Scientist: The target is a predicted acyltransferase from Reinekea.

Target sequence: MSWVIRPFDMADLDGCQCVMSSNTPRFFAPDEYAEFTEDLQHRSRLPENRRWPYFVLVTNQQVRGCGGYAQIKDGTATLVWGMVDSSEHGQGLGRELLRYRLWHMPPSIHSVEIDTTPASFGFYRRFGFDAYQQEPDGYGPGLDKVLARLKR

Starting minibinder: SAEEELRKLLRIYADSEGPERIKAFREIIRFARKNGIPLSKLERSIKRRGYNYEDYLKALKREEQ

Computed backbone of the complex, before any changes:
Amino acid sequence: MSWVIRPFDMADLDGCQCVMSSNTPRFFAPDEYAEFTEDLQHRSRLPENRRWPYFVLVTNQQVRGCGGYAQIKDGTATLVWGMVDSSEHGQGLGRELLRYRLWHMPPSIHSVEIDTTPASFGFYRRFGFDAYQQEPDGYGPGLDKVLARLKR
Amino acid sequence: SAEEELRKLLRIYADSEGPERIKAFREIIRFARKNGIPLSKLERSIKRRGYNYEDYLKALKREEQ
Repeated sequence: MSWVIRPFDMADLDGCQCVMSSNTPRFFAPDEYAEFTEDLQHRSRLPENRRWPYFVLVTNQQVRGCGGYAQIKDGTATLVWGMVDSSEHGQGLGRELLRYRLWHMPPSIHSVEIDTTPASFGFYRRFGFDAYQQEPDGYGPGLDKVLARLKR
Repeated sequence: SAEEELRKLLRIYADSEGPERIKAFREIIRFARKNGIPLSKLERSIKRRGYNYEDYLKALKREEQ
């Protein structure tokens, strides 16, 4: 089965919402559905030079993944709203989407900073991310946060 | 709801430039505190959107003075 990664368009919003729902509550809190929806809607109204890059991964005319990045300060980006439909987990699509986002970043981005869970950090470490801080209960009670950085 | 208004304030931050960014975060922090929204939840929202977390920390520090 072939897939393609391409820029997000507002026609993809429903598909992205389905992807997020398939990852809720396991990876997203239920209240993040409204946050995600409104963030993408607001993105569509930003001028092009401030519109953070966002992409969809499509198979069989269906959105199966989405994710982007945003520059958070000079020379530094973070990853935003990255997810793969739960039916597609374990098939390497998350890796391909992360690889695409890192590739798309302009060369002026020399650092990528993220926060994640200890369970998910193993995925990022394989791309060269190094943990530089752990925050006990950083996502709430019993939910530790790992701060990680990739230098380019 | 308070959550809807918080999201509106976050969009105002996203539209802001320069010194207005710190000012916008200060208003967001005040709103969250007034409405009992935990700062950990606000910080998650900031990170999810890829906003400048250092600007947030500056605003937070100024609110504690």

Colleague: All structures and binding effects here come from prediction, not laboratory measurement.

Scientist: Is the binder mutant E54->W a gain, a loss or neutral for binding?

Colleague: A large predicted gain. In helix 4, E54 forms a salt bridge with the target's K73. Tryptophan gives that up but lies against the target's I72, K73 and E113, and its broad ring probably buries more of those strands. Although the binder's A14 loses a backbone hydrogen bond to target R50, this becomes the best design so far.

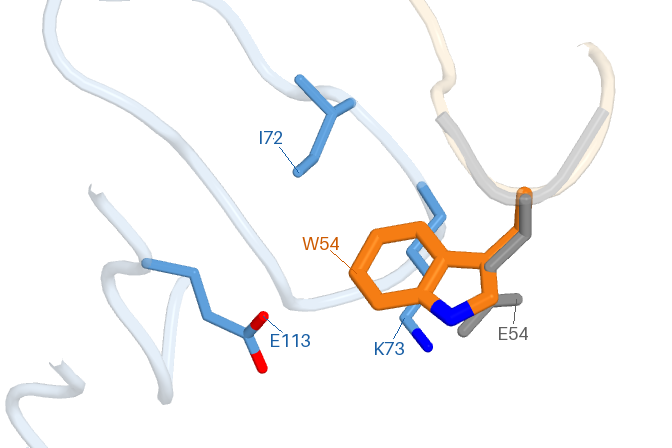
E54->W beside target I72, K73 and E113, with the old side chain gray, the new one orange and target residues blue. Only one of the repeated predictions is pictured each time, with dashes for its possible hydrogen bonds; the discussion ignores those that don't recur across predictions.

Scientist: Is it true that E3->M binds more poorly than that design?

Colleague: No, predicted binding is comparable. In helix 1, E3 sits near the like-charged target D31. Methionine removes that charge but only grazes target E35, and is not kept.

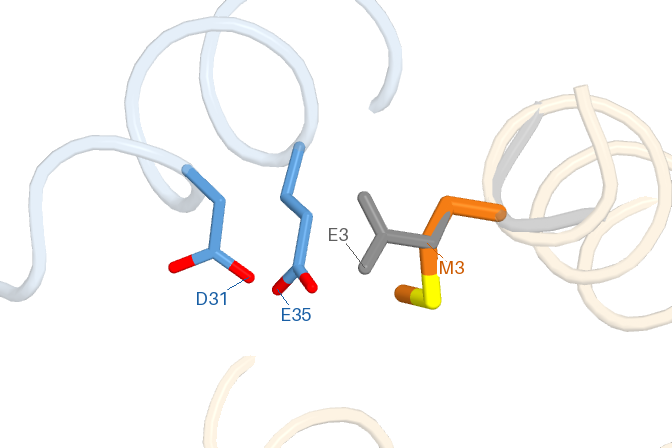
E3->M with target D31 and E35.

Scientist: Is E3->F bad news for binding?

Colleague: Neither good nor bad, by prediction. Phenylalanine finds no lasting contact, though the binder's K41 gains a salt bridge with target E35. Both substitutions suggest the repulsion at position 3 costs little. E3 stays.

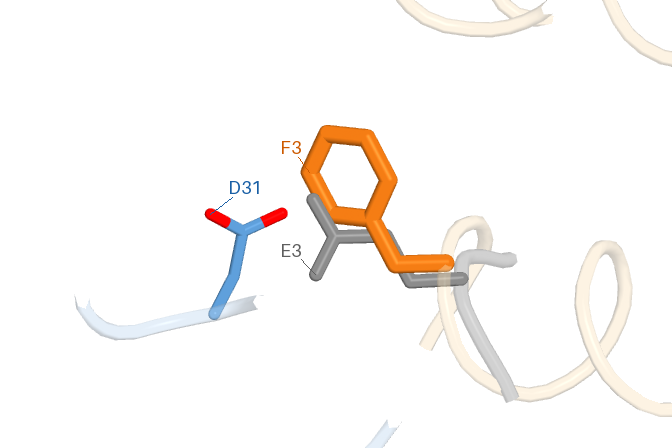
E3->F near target D31.

Scientist: Is K41->R + N52->Q likely to be harmful?

Colleague: Yes, the predicted loss is large, with no reliable pose. K41 in helix 3 pairs with target D31, while N52, in a loop, hydrogen-bonds to the backbone of target I72. Both substitutions preserve the chemistry but extend the reach, so geometry may matter, though neither can be singled out.

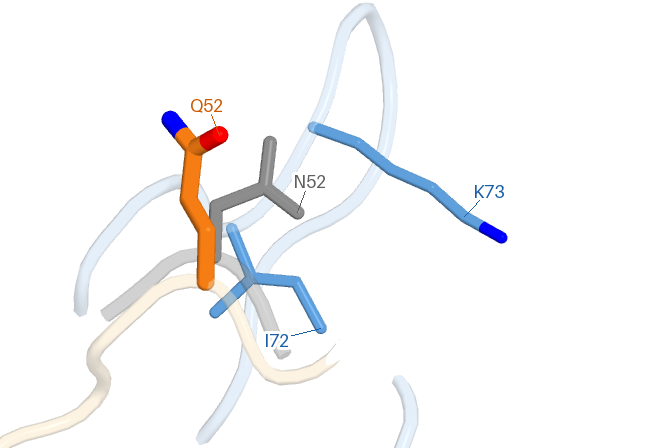
N52->Q beside target I72 and K73.

Scientist: How would you label K47->E: gain, loss or neutral?

Colleague: A large predicted loss. K47 in helix 3 forms a salt bridge with target D115 but sits near the positive target K145. Glutamate reverses this, pairing with K145 while pressing its charge against D115. The binder's R44 also trades its bridge to target E32 for contact with Y139. Facing D115 with another acid probably costs more than the new pairing returns.

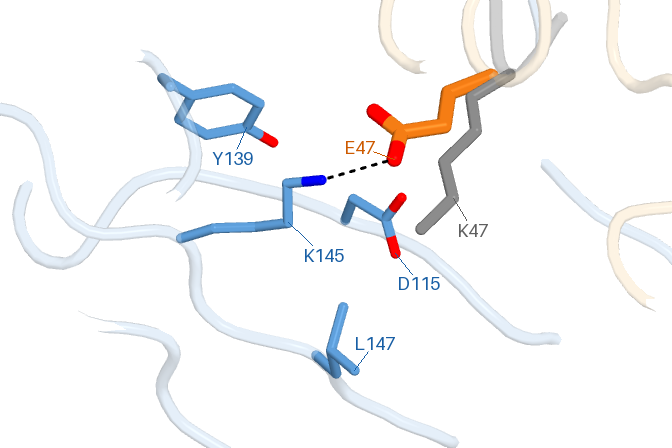
K47->E among target D115, Y139, K145 and L147.

Scientist: Does S45->R + W54->E bind more poorly than the best design so far?

Colleague: Yes, far more poorly in the prediction, and its placement is uncertain. The pair removes the hydrogen bond from S45 in helix 3 to target E35, along with the tryptophan's packing. Undoing the earlier gain plausibly explains some of the loss, leaving arginine's effect unknown.

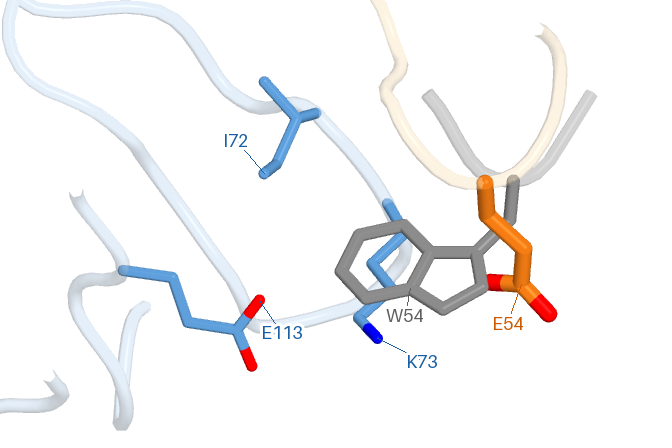
W54->E beside target I72, K73 and E113.

Scientist: Is K47->Q + Y53->K bad news?

Colleague: No, it is predicted to be good news. Glutamine still rests against target D115, losing the salt bridge but also the repulsion from K145. In helix 4, Y53 has no stable contact, whereas lysine bridges to the target's E113 and D115 and hydrogen-bonds to Y132. The positive charge may be better placed there, though the credit cannot be divided. Both substitutions join W54 in the best design so far.

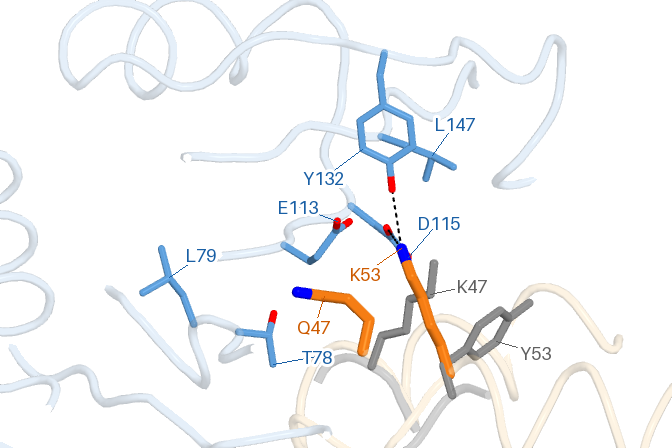
K47->Q + Y53->K with target T78, L79, E113, D115, Y132 and L147.

Scientist: Is G50->Y likely to hurt binding?

Colleague: Yes, severely by prediction, and no convincing pose emerges. This loop glycine lightly brushes the target's A70, I72, T78 and V80. Tyrosine may not fit there, or the loop may need a backbone shape that favors glycine.

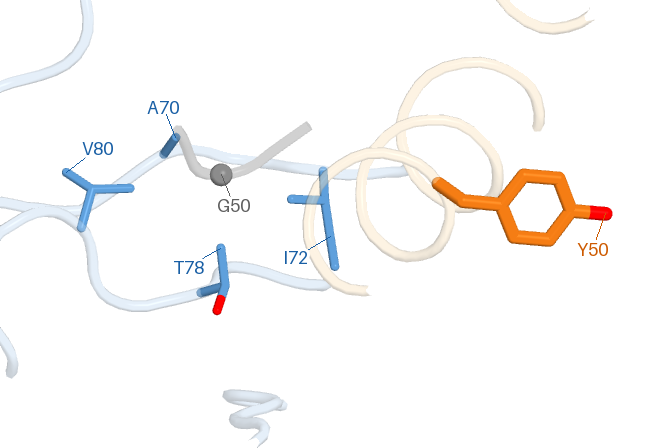
G50->Y overlaid on the earlier design's pose, with target A70, I72, T78 and V80.

Scientist: Gain, loss or neutral for R11->A + R44->Q?

Colleague: A large predicted loss, without a dependable pose. R11 in helix 1 pairs with target E38 and leans on H42. R44 in helix 3 bridges to the target's D31, E32 and E35. Removing two positive charges facing this acidic helix could explain it, but their separate effects are unresolved.

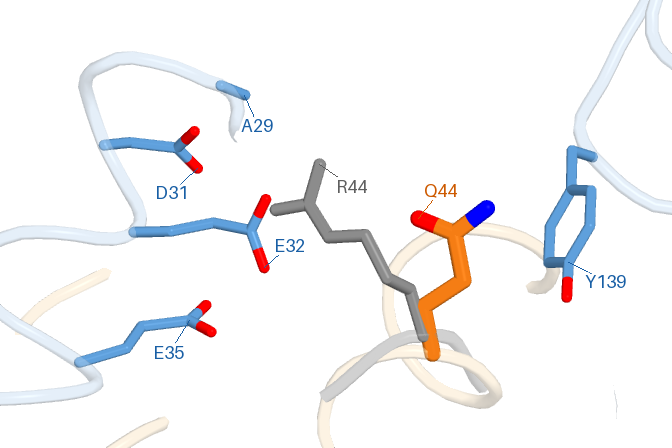
R44->Q overlaid on the earlier design's pose, with target D31, E32, E35 and Y139.

Scientist: Is D15->K + K53->N a weaker binder?

Colleague: Yes, it is predicted to be much weaker, with no settled placement. D15 in helix 1 hydrogen-bonds to target H42 and has a backbone hydrogen bond with target R50. Lysine might be repelled by that arginine, while asparagine at 53 cannot form salt bridges with target E113 and D115. Either could be responsible.

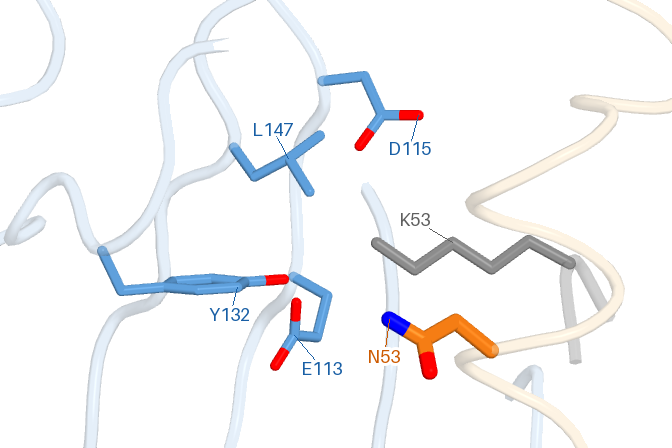
K53->N overlaid on the earlier design's pose, with target E113, D115, Y132 and L147.

Scientist: Would D15->Y + R49->Y be bad news?

Colleague: Yes, very bad in the prediction, which yields no trustworthy pose. Besides changing D15, it replaces R49 in helix 3, which pairs with target E35 and rests on D39. Bulky, uncharged rings may suit these polar sites poorly, but the blame cannot be assigned.

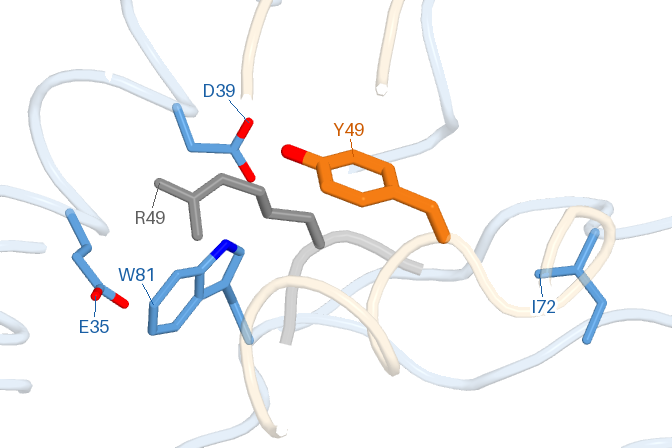
R49->Y overlaid on the earlier design's pose, with target E35, D39, I72 and W81.

Scientist: Is R48->G likely to be harmful?

Colleague: Yes, the predicted harm is large, and the pose becomes uncertain. From helix 3, R48 lies against the target's F28 and W81, hydrogen-bonds to the F27 backbone and pairs with E32. Arginine suits this mix of rings and acid, being long, flat-tipped and positive. Glycine offers none of that and may also loosen the helix.

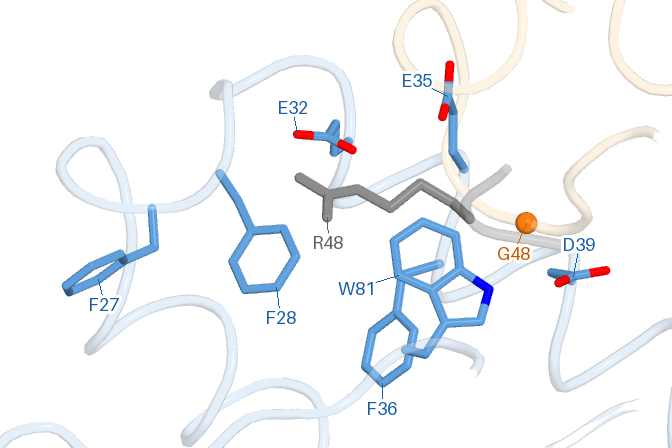
R48->G overlaid on the earlier design's pose, with target F27, F28, E32 and W81.

Scientist: Which label fits R48->W + W54->Y: gain, loss or neutral?

Colleague: Loss, a large one as predicted, again lacking a reliable pose. Tryptophan at 48 cannot pair with target E32, and tyrosine at 54 offers a smaller ring to target I72, K73, T76 and E113. The result fits a need for arginine at 48, though either substitution could contribute.

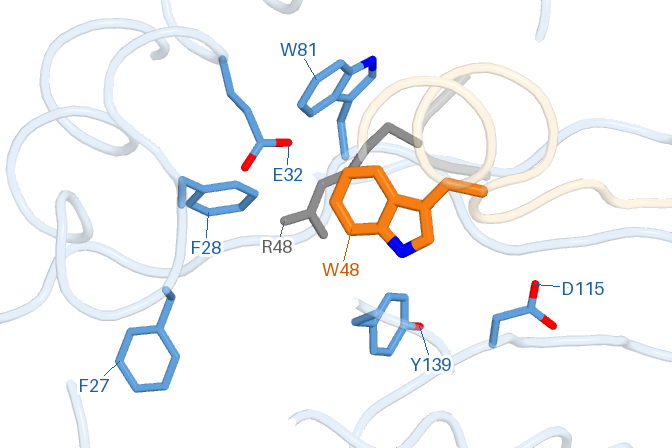
R48->W overlaid on the earlier design's pose, with target F27, F28, E32 and W81.

Scientist: Does A14->E + D15->H bind less well?

Colleague: Yes, it is predicted to be plainly weaker. In helix 1, A14 only skims target H42 and R50. Glutamate there takes over D15's hydrogen bonds to them, while histidine at 15 makes just glancing contacts. The binder's R49 gains salt bridges with target E38 and D39, but its R7 loses hold of target A34, E35 and E38. Moving the acid may shift helix 1 unfavorably.

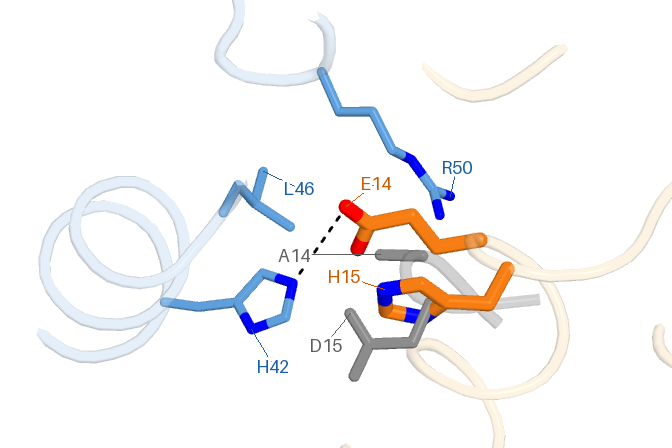
A14->E + D15->H with target H42, L46 and R50.

Scientist: Is E17->D bad news for binding?

Colleague: Neither good nor bad in the prediction. The shorter loop residue loses its salt bridge with target R50 and hardly reaches it, and the binder's R44 loses its bridge to target E35. These pairings appear dispensable, but E17 stays.

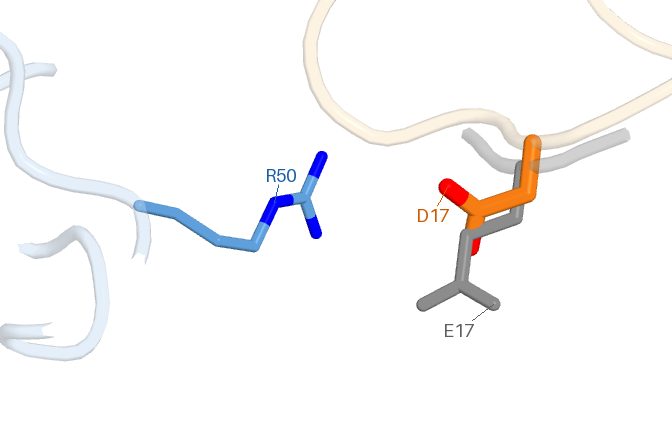
E17->D beside target R50.

Scientist: Is R11->L likely to do harm?

Colleague: No, a clear benefit is predicted. Leucine gives up the bridge to target E38 but keeps the packing on H42 and removes a positive charge near target R45, which may explain the gain. Elsewhere, the binder's D15 settles against H42, and its Q47 gains a hydrogen bond to the target's L79 backbone. The binder's R44 leaves target D31 and E32 for Y139. This becomes the best design so far.

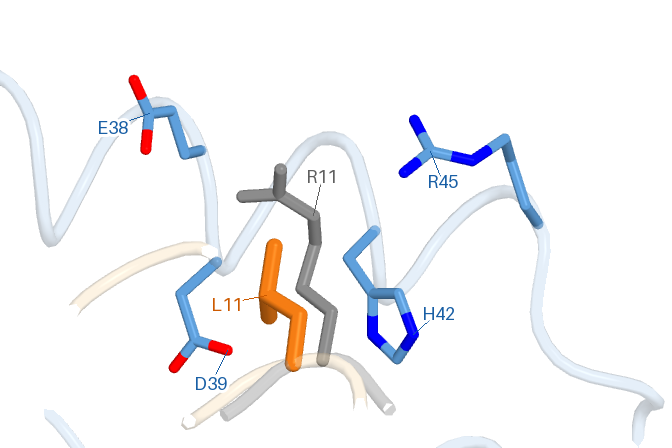
R11->L with target E38, D39, H42 and R45.

Scientist: Is Q47->N a gain, a loss or neutral?

Colleague: Neutral, as predicted. Q47 hydrogen-bonds to target T78 and the backbones of L79 and D115, and rests on I114 and D115. The shorter asparagine keeps only the D115 contacts, while the binder's R44 returns from target Y139 to D31 and E32, perhaps compensating. Q47 stays.

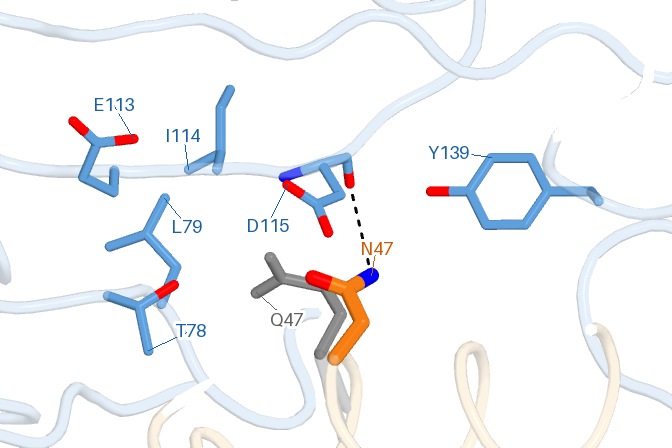
Q47->N with target T78, L79, I114, D115 and Y139.

Scientist: Which design is best overall?

Colleague: The one carrying R11->L + K47->Q + Y53->K + E54->W. It has a confidently modelled interface and is predicted to bind far better than the start.

Final sequence: SAEEELRKLLLIYADSEGPERIKAFREIIRFARKNGIPLSKLERSIQRRGYNKWDYLKALKREEQ

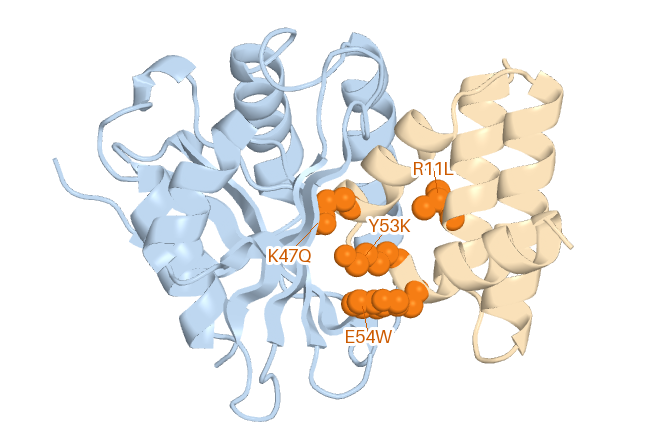
The final complex, with the target pale blue, the binder pale orange and side chains that differ from the start as orange spheres.

Scientist: What does this target want from a binder?

Colleague: The predictions favor arginine at binder position 48, between the target's F28, W81 and E32, and tryptophan at 54, across its I72, K73 and E113. They favor a neutral amide at 47 together with lysine at 53, facing target E113 and D115, and leucine at 11 against target H42. Binder positions 3 and 17 tolerate the changes tried.

They argue against glutamate at 47, a bulky ring in place of G50, and stripping the side chain from 48. The binder's D15, K41, R44, S45, R49 and N52 also seem worth keeping, although that evidence comes only from paired substitutions.